Client: One arginine stands out on my target, the ArsR/SmtB family metalloregulator from Macrococcus, because both helices of my starting minibinder touch it.

The target is: MAQDTCDLYLFDVEKVKRVKSQQDLVDLNPVLVIYKALADEKRLKICFSLLLEDELCVCDLANILDASVATTSHHLRYLNQAKVLDFRKEGKNAFYRLKDDHIKTLIRTALAHGGESDE

The starting binder is: SPELTEEERIELFENKMEEDEVFLNHYELAVRLAVANGDIEELELIFALIEELMEDVEEFLEEFFAQ

Backbone model:
């Protein structure tokens, strides 16, 4: 259905077409999953902690959060499922880290931007 | 994706089992701490989290064997 510019509702047809075609090339669902996982104070504290220390286990993080091991593990599972972090195993222990440099950059940028409104 | 090689299918299953083992180990530790502290509310939370994990495992297995 071709749509020309209307007199009272003006939009740029070519810009809209370009943007829509670029959107068709991208699946935004994995991105939305990441943002939903980060929309929680405790999960953000986990991510910030993992920027400060490369690897932390569940007991380290539970003490950092002042939360139970169970609550902390629940947050870690959610972040792991969202591909925000992963872990390496040593016996029965898991040492968590942020998934990659893209995630690290995302967390750093959010912290920097959020800090601009303080002063 | 529906088109995984046999190698990729084995790796997917093994990674899932490894992840679930880690969280079960966390819940085992959590149970022992809650019992030691007499913390009934914490035990209730842990069992709810275990149930959630089991539901996730069931969903995974259904998808995995539906191929």
């Amino acid at each position: 259905m071709a749509q020309d510019t209307c007199d009272l509702y003006l939009f740029d047809v070519e810009k809209v077409k370009r943007v829509k075609s670029q959107q068709d090339l991208v699946d935004l669902n994995p991105v939305l999953v990441i943002y939903k996982a980060l929309a929680d104070e405790k999960r953000l504290k986990i991510c910030f902690s993992l920027l400060l220390e490369d690897e932390l286990c569940v007991c380290d993080l539970a003490n950092i959060l002042d939360a139970s091991v169970a609550t902390t593990s629940h947050h870690l599972r959610y972040l792991n499922q969202a591909k925000v972090l992963d872990f390496r195993k040593e016996g029965k222990n898991a040492f968590y880290r942020l998934k990659d440099d893209h995630i690290k950059t995302l967390i750093r940028t959010a912290l920097a931007h959020g800090g601009e409104s303080d002063e | 994706s529906p088109e995984l090689t046999e190698e990729e299918r084995i790796e997917l299953f093994e990674n899932k089992m490894e992840e679930d083992e880690v969280f079960l180990n966390h819940y085992e530790l959590a149970v022992r701490l809650a019992v030691a502290n007499g913390d009934i509310e914490e035990l209730e939370l842990i069992f709810a989290l275990i149930e959630e994990l089991m539901e996730d495992v069931e969903e995974f297995l259904e998808e995995f064997f539906a191929q």

What surrounds that arginine?

Consultant: Target Arg77 belongs to a helical face that includes Val69, Ala70, Ser73 and His74. Beside it, strands present Phe87, Lys89, Ala94 and Tyr96. Every structure and binding effect here comes from computation, not measurement.

Client: What about F23W in the binder's first helix, with L49M in the second?

Consultant: The predicted ranking hardly moves. Trp23 keeps phenylalanine's contacts with target Leu76 and Arg77 and adds Asn80 and Tyr96, while Met49 covers target Ala70 and His74 as leucine does. Both positions seem to tolerate another hydrophobic residue. The start remains our baseline, the best design so far.

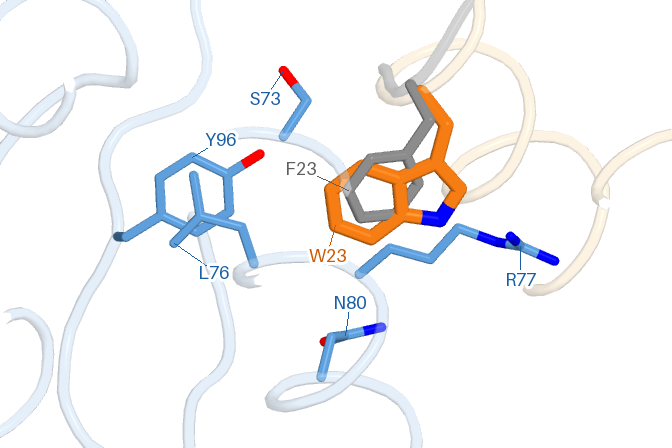
F23W near target Leu76, Arg77, Asn80 and Tyr96, with the old side chain gray, the new one orange and target residues blue. Throughout, dashed lines are the polar contacts of just the one model drawn; the text follows the consensus of the predictions, so the two can differ.

Client: And E18K, F23V, A30S and E42P together?

Consultant: That variant ranks far worse, with no reliable placement on the target. In the baseline, binder Glu18 lies against target Phe87 and Lys89, Ala30 against Val69 and Ala70, and Glu42 hydrogen-bonds to Ser68. Charge repulsion, added polarity, proline in a helix or losing the Phe23 ring could each contribute.

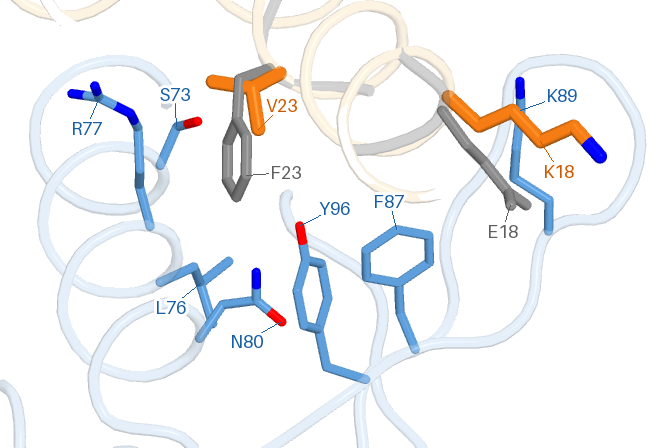
F23V and E18K laid onto the baseline pose, near target Leu76, Arg77, Phe87 and Lys89.

Client: How does E19V, in the first helix, fare?

Consultant: It outperforms the start in silico and becomes the baseline. Both side chains touch target Phe87, but nonpolar valine probably suits that ring better than a carboxylate does. Binder Phe23 also reaches target Tyr96, binder Tyr27 meets Ser73, and binder His26 switches its hydrogen bond from Ser73 to Tyr96.

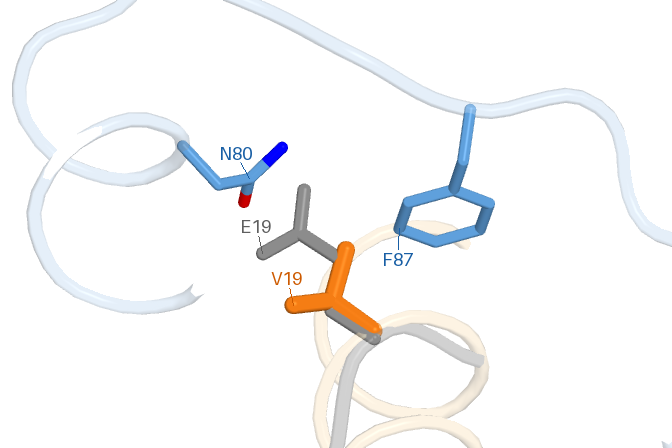
E19V beside target Phe87 and Asn80.

Client: Suppose we add L33I and L45Y, one in each helix.

Consultant: The pair is predicted to stabilize the complex, and both are kept. Binder Leu45 only grazes target Thr71, whereas the larger tyrosine rests against Ala70 and Thr71. Ile33 has less contact with target Val69 than leucine does. The ring is the likelier contributor, though neither change appears alone.

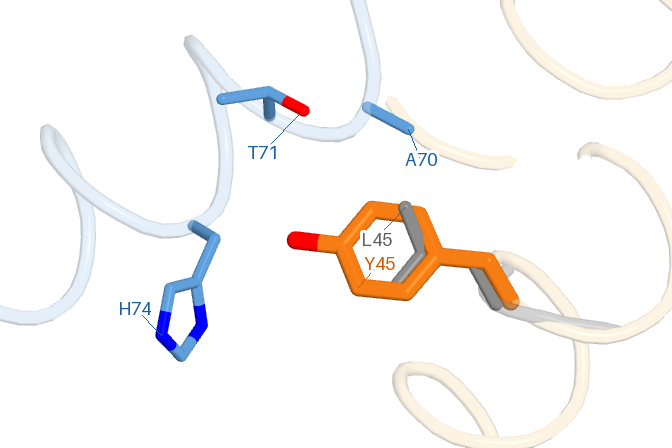
L45Y with target Ala70, Thr71 and His74.

Client: What happens with E28D and E42K?

Consultant: By the model, this variant is much less likely to bind, and its pose is uncertain. Binder Glu28 only brushes target Lys92, while Glu42 hydrogen-bonds to Ser68 in a loop. Lysine cannot accept that bond, which may matter, but aspartate could also weaken the first helix.

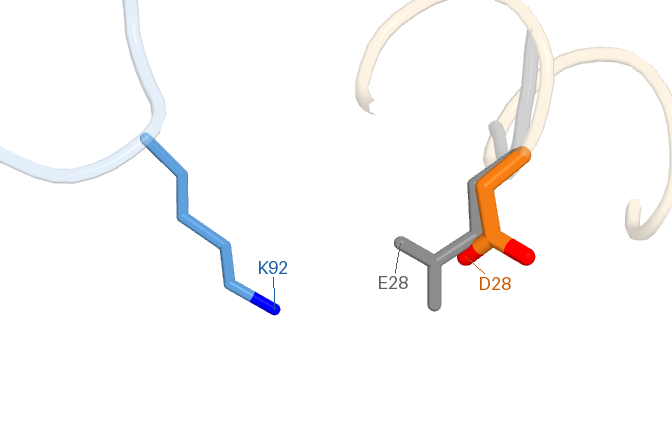
E28D superimposed on the baseline pose, near target Lys92.

Client: And V22A with A30K, both in the first helix?

Consultant: They make a far poorer predicted binder, without a dependable pose. Binder Val22 nestles among target Phe87, Lys89 and Ala94, where alanine might leave a gap. Binder Ala30 sits against Val69 and Ala70, probably with little room for a long, charged chain.

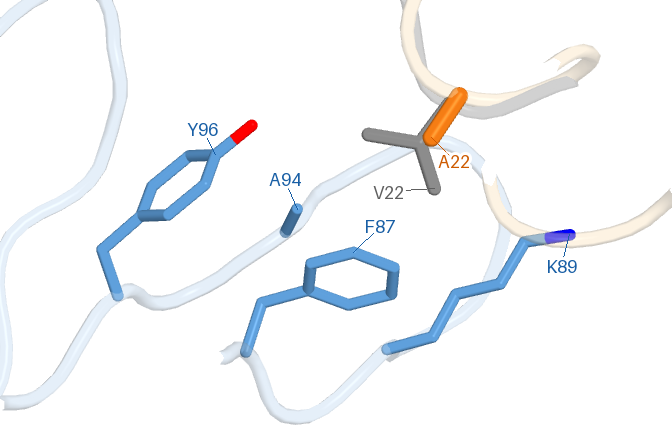
V22A placed on the baseline pose, among target Phe87, Lys89, Ala94 and Tyr96.

Client: How about Y45K and L49Y in the second helix?

Consultant: These underperform badly in silico, and no convincing complex emerges. Binder Tyr45 and Leu49 both cover target Ala70. Lysine may bring charge to that nonpolar spot, or tyrosine at 49 may crowd target His74.

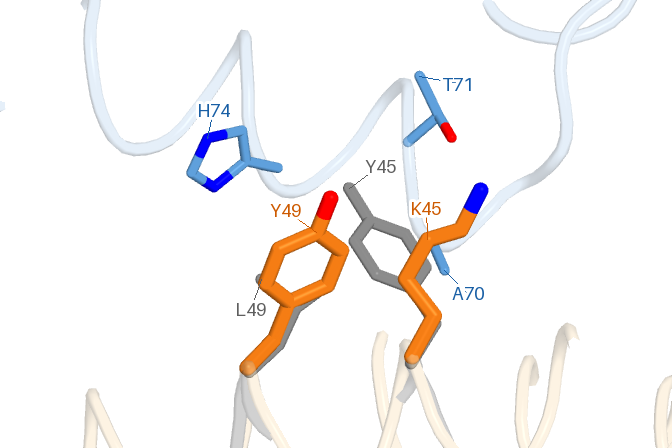
Y45K and L49Y overlaid on the baseline pose, by target Ala70, Thr71 and His74.

Client: What do V19H and L49Q do?

Consultant: The variant ranks much worse and cannot be positioned with confidence. Both changes put polar groups where the binder has hydrocarbon, against target Phe87 in one case and Ala70 and His74 in the other. Shielding those groups from water is plausibly costly.

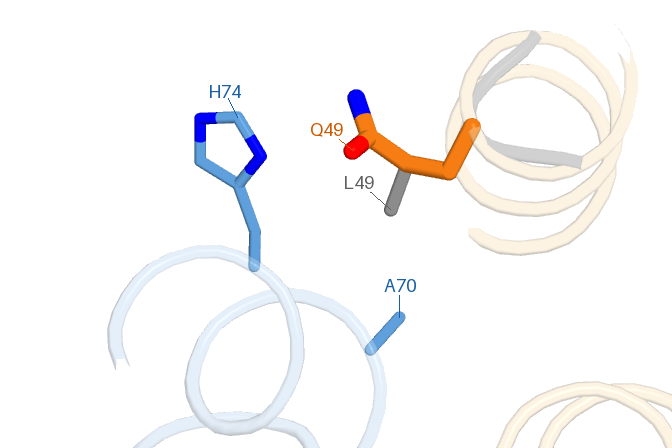
L49Q laid onto the baseline pose, near target Ala70 and His74.

Client: And V22K with Y27L, along the first helix?

Consultant: Together they are predicted to destabilize the complex. Binder Lys22 keeps valine's neighbors, but brings positive charge beside target Lys89, whose salt bridge shifts from binder Glu21 to Glu18. Leu27 touches target Ala70 instead of Ser73. Binder Val19 also leaves Phe87 and Phe23 leaves Leu76, suggesting a disturbed fit.

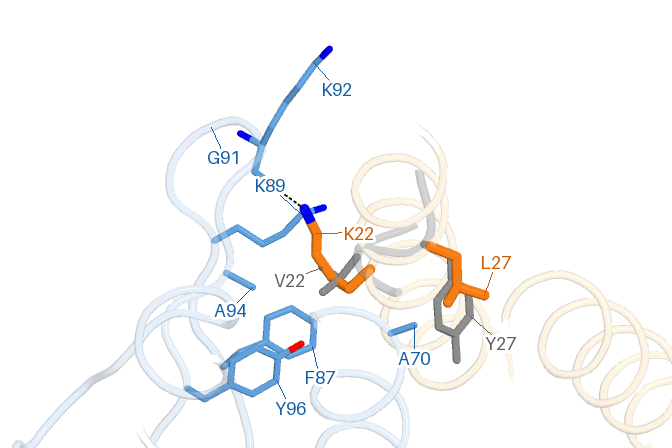
V22K and Y27L with target Ala70, Phe87, Lys89 and Ala94.

Client: What if we replace two tyrosines, with Y27V and Y45I?

Consultant: That gives a poorer predicted binder. Val27 loses target Ser73, and Ile45 loses Ala70 and scarcely reaches Thr71. Binder Phe23 trades target Leu76 and Tyr96 for Ser73 and His74, and binder His26 loses its hydrogen bond. The shorter, branched side chains may fill this surface less well.

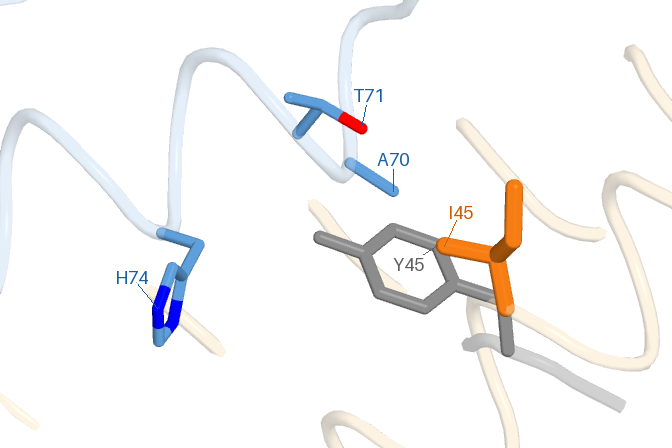
Y45I near target Ala70, Thr71 and His74.

Client: What about L49K alone?

Consultant: It ranks far worse, leaving no trustworthy pose. This isolates binder position 49, where leucine covers target Ala70 and His74. Since the methionine variant holds its rank and those with tyrosine, glutamine or lysine drop, I infer a preference for a medium-sized nonpolar chain.

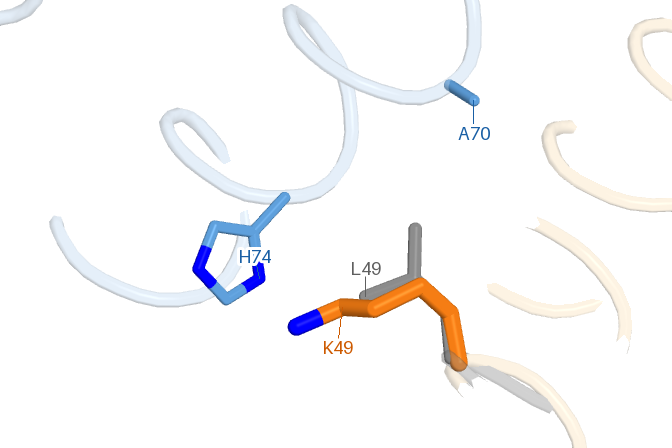
L49K superimposed on the baseline pose, beside target Ala70 and His74.

Client: And N25D, in the first helix?

Consultant: Predicted binding is essentially unchanged, so the baseline stays. Asparagine skims target Lys92, and aspartate forms a salt bridge with it. On a loop, water may compete well enough to cancel the benefit.

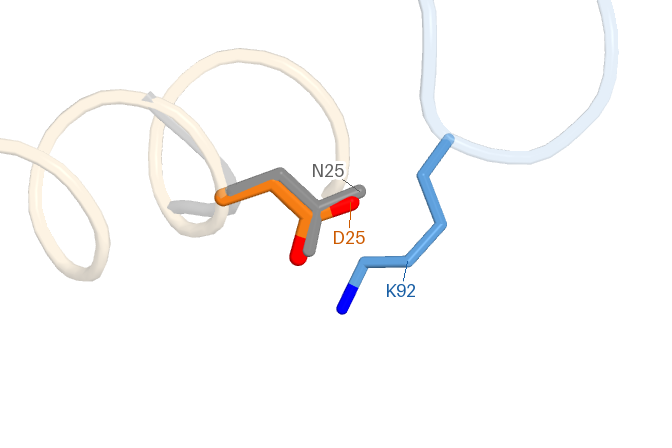
N25D next to target Lys92.

Client: How do D20T, H26E, A36G and E52D do together?

Consultant: This variant is more likely to bind, by the model, and becomes the baseline. Binder Glu26 keeps histidine's packing against target Val58, Ser73 and Tyr96, but hydrogen-bonds to both hydroxyls instead of Tyr96 alone. In the second helix, Glu52 has only glancing contacts, whereas Asp52 takes over the salt bridge to target Arg77 from binder Asp56. Positions 20 and 36 have no lasting target contact before or after. The polar pairings are plausible causes, but no single change can take the credit.

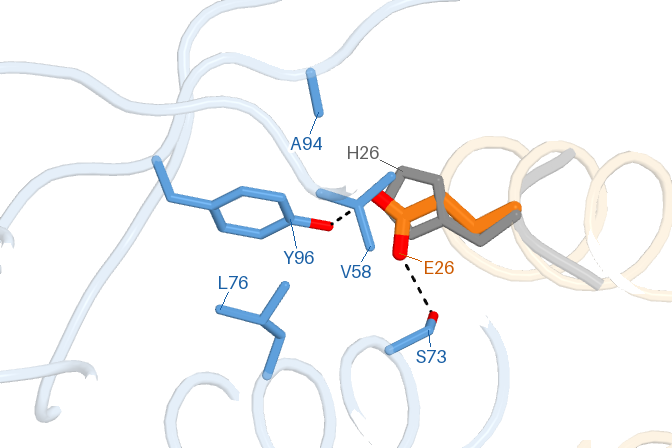
H26E among target Val58, Ser73 and Tyr96.

Client: What does V22K do by itself on this baseline?

Consultant: It underperforms severely in silico. Of valine's target partners, Phe87, Lys89 and Ala94, lysine keeps only Phe87, and the Lys89 salt bridge again moves from binder Glu21 to Glu18. Together with the alanine variant, this suggests a niche for a compact hydrophobic residue large enough to fill it.

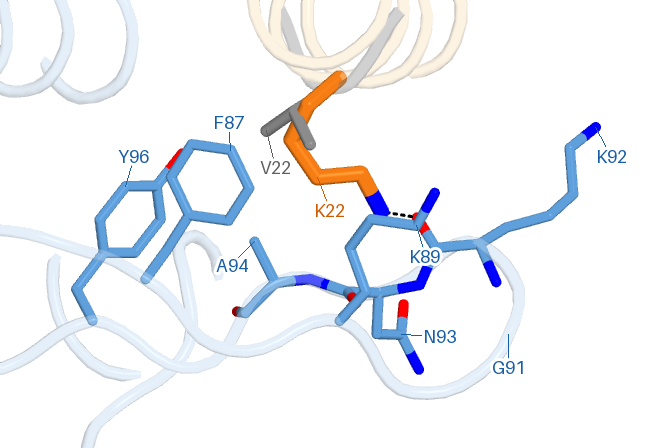
V22K against target Phe87, Lys89 and Ala94.

Client: And Y27L by itself?

Consultant: It ranks about level, and Tyr27 stays. Leucine gives up target Ser73 and only grazes Ala70, so the ring seems dispensable here. That points to V22K as the main liability in their earlier pairing, although the baseline differs.

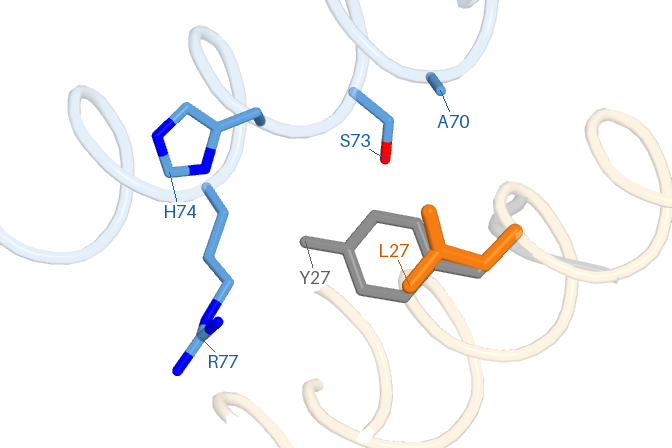
Y27L near target Ala70 and Ser73.

Client: What about I33M and L53H, one per helix?

Consultant: The model makes this variant less likely to bind. Binder position 33 still touches target Val69, and 53 still touches Arg77, so the contacts do not explain the drop. Histidine may suit arginine's hydrocarbon stem less well than leucine.

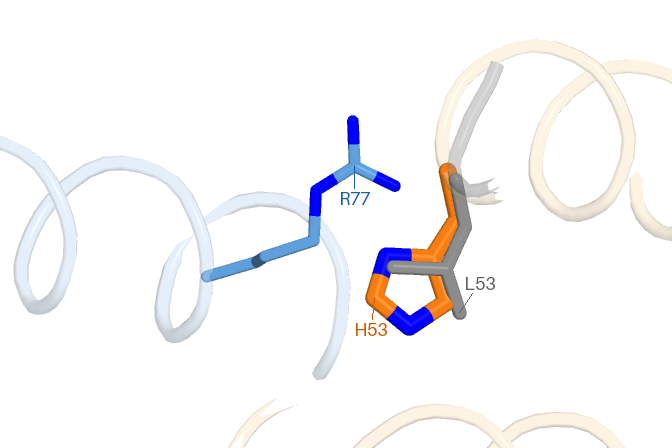
L53H beside target Arg77.

Client: And D56E, in the second helix?

Consultant: It neither outperforms nor underperforms appreciably in silico, and is not kept. Binder Asp56 hardly reaches target Arg77 and Gln81, while the longer glutamate forms a salt bridge with the first and a hydrogen bond with the second. With binder Asp52 already paired to Arg77 in the baseline, another acid may add little.

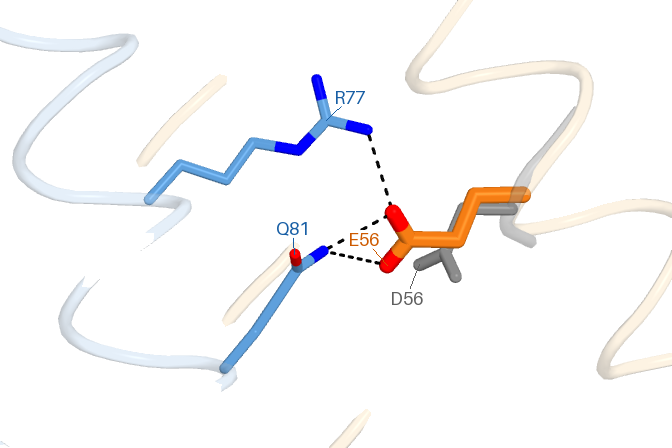
D56E with target Arg77 and Gln81.

Client: Which design comes out best overall?

Consultant: The one carrying E19V, D20T, H26E, L33I, A36G, L45Y and E52D. It ranks far better than the start, with a confidently predicted interface.

Its sequence is: SPELTEEERIELFENKMEVTEVFLNEYELAVRIAVGNGDIEELEYIFALIEDLMEDVEEFLEEFFAQ

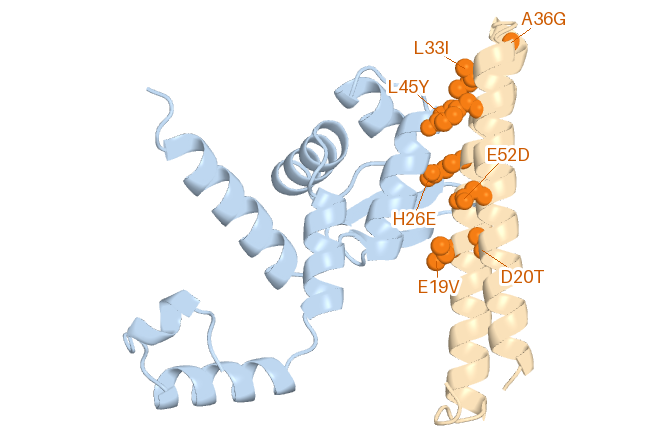
The final complex, with the target pale blue, the binder pale orange and side chains differing from the start as orange spheres.

Client: So what does this target want from a binder?

Consultant: The predictions favor nonpolar packing on two patches. On the target's strands, binder Val19 and Val22 meet Phe87, with aromatic Phe23 bridging from Tyr96 to Leu76 and Arg77. On its helical face, they favor Leu49, or perhaps methionine, over Ala70 and His74. Small Ala30, large Tyr45 and nonpolar Ile33 and Leu53 complete that surface, though their support comes from combined changes.

The preferred design also pairs binder Glu26 with target Ser73 and Tyr96, Asp52 with Arg77, Glu21 with Lys89 and Glu42 with Ser68. Extra salt bridges from binder positions 25 and 56 bring no clear predicted gain, and position 27 tolerates leucine. The clearest thing to avoid is lysine at binder position 22 or 49. More tentatively, the predictions disfavor shrinking 22, 23 or 45, putting bulky or polar residues at 30 or 49, and removing the acid at 42.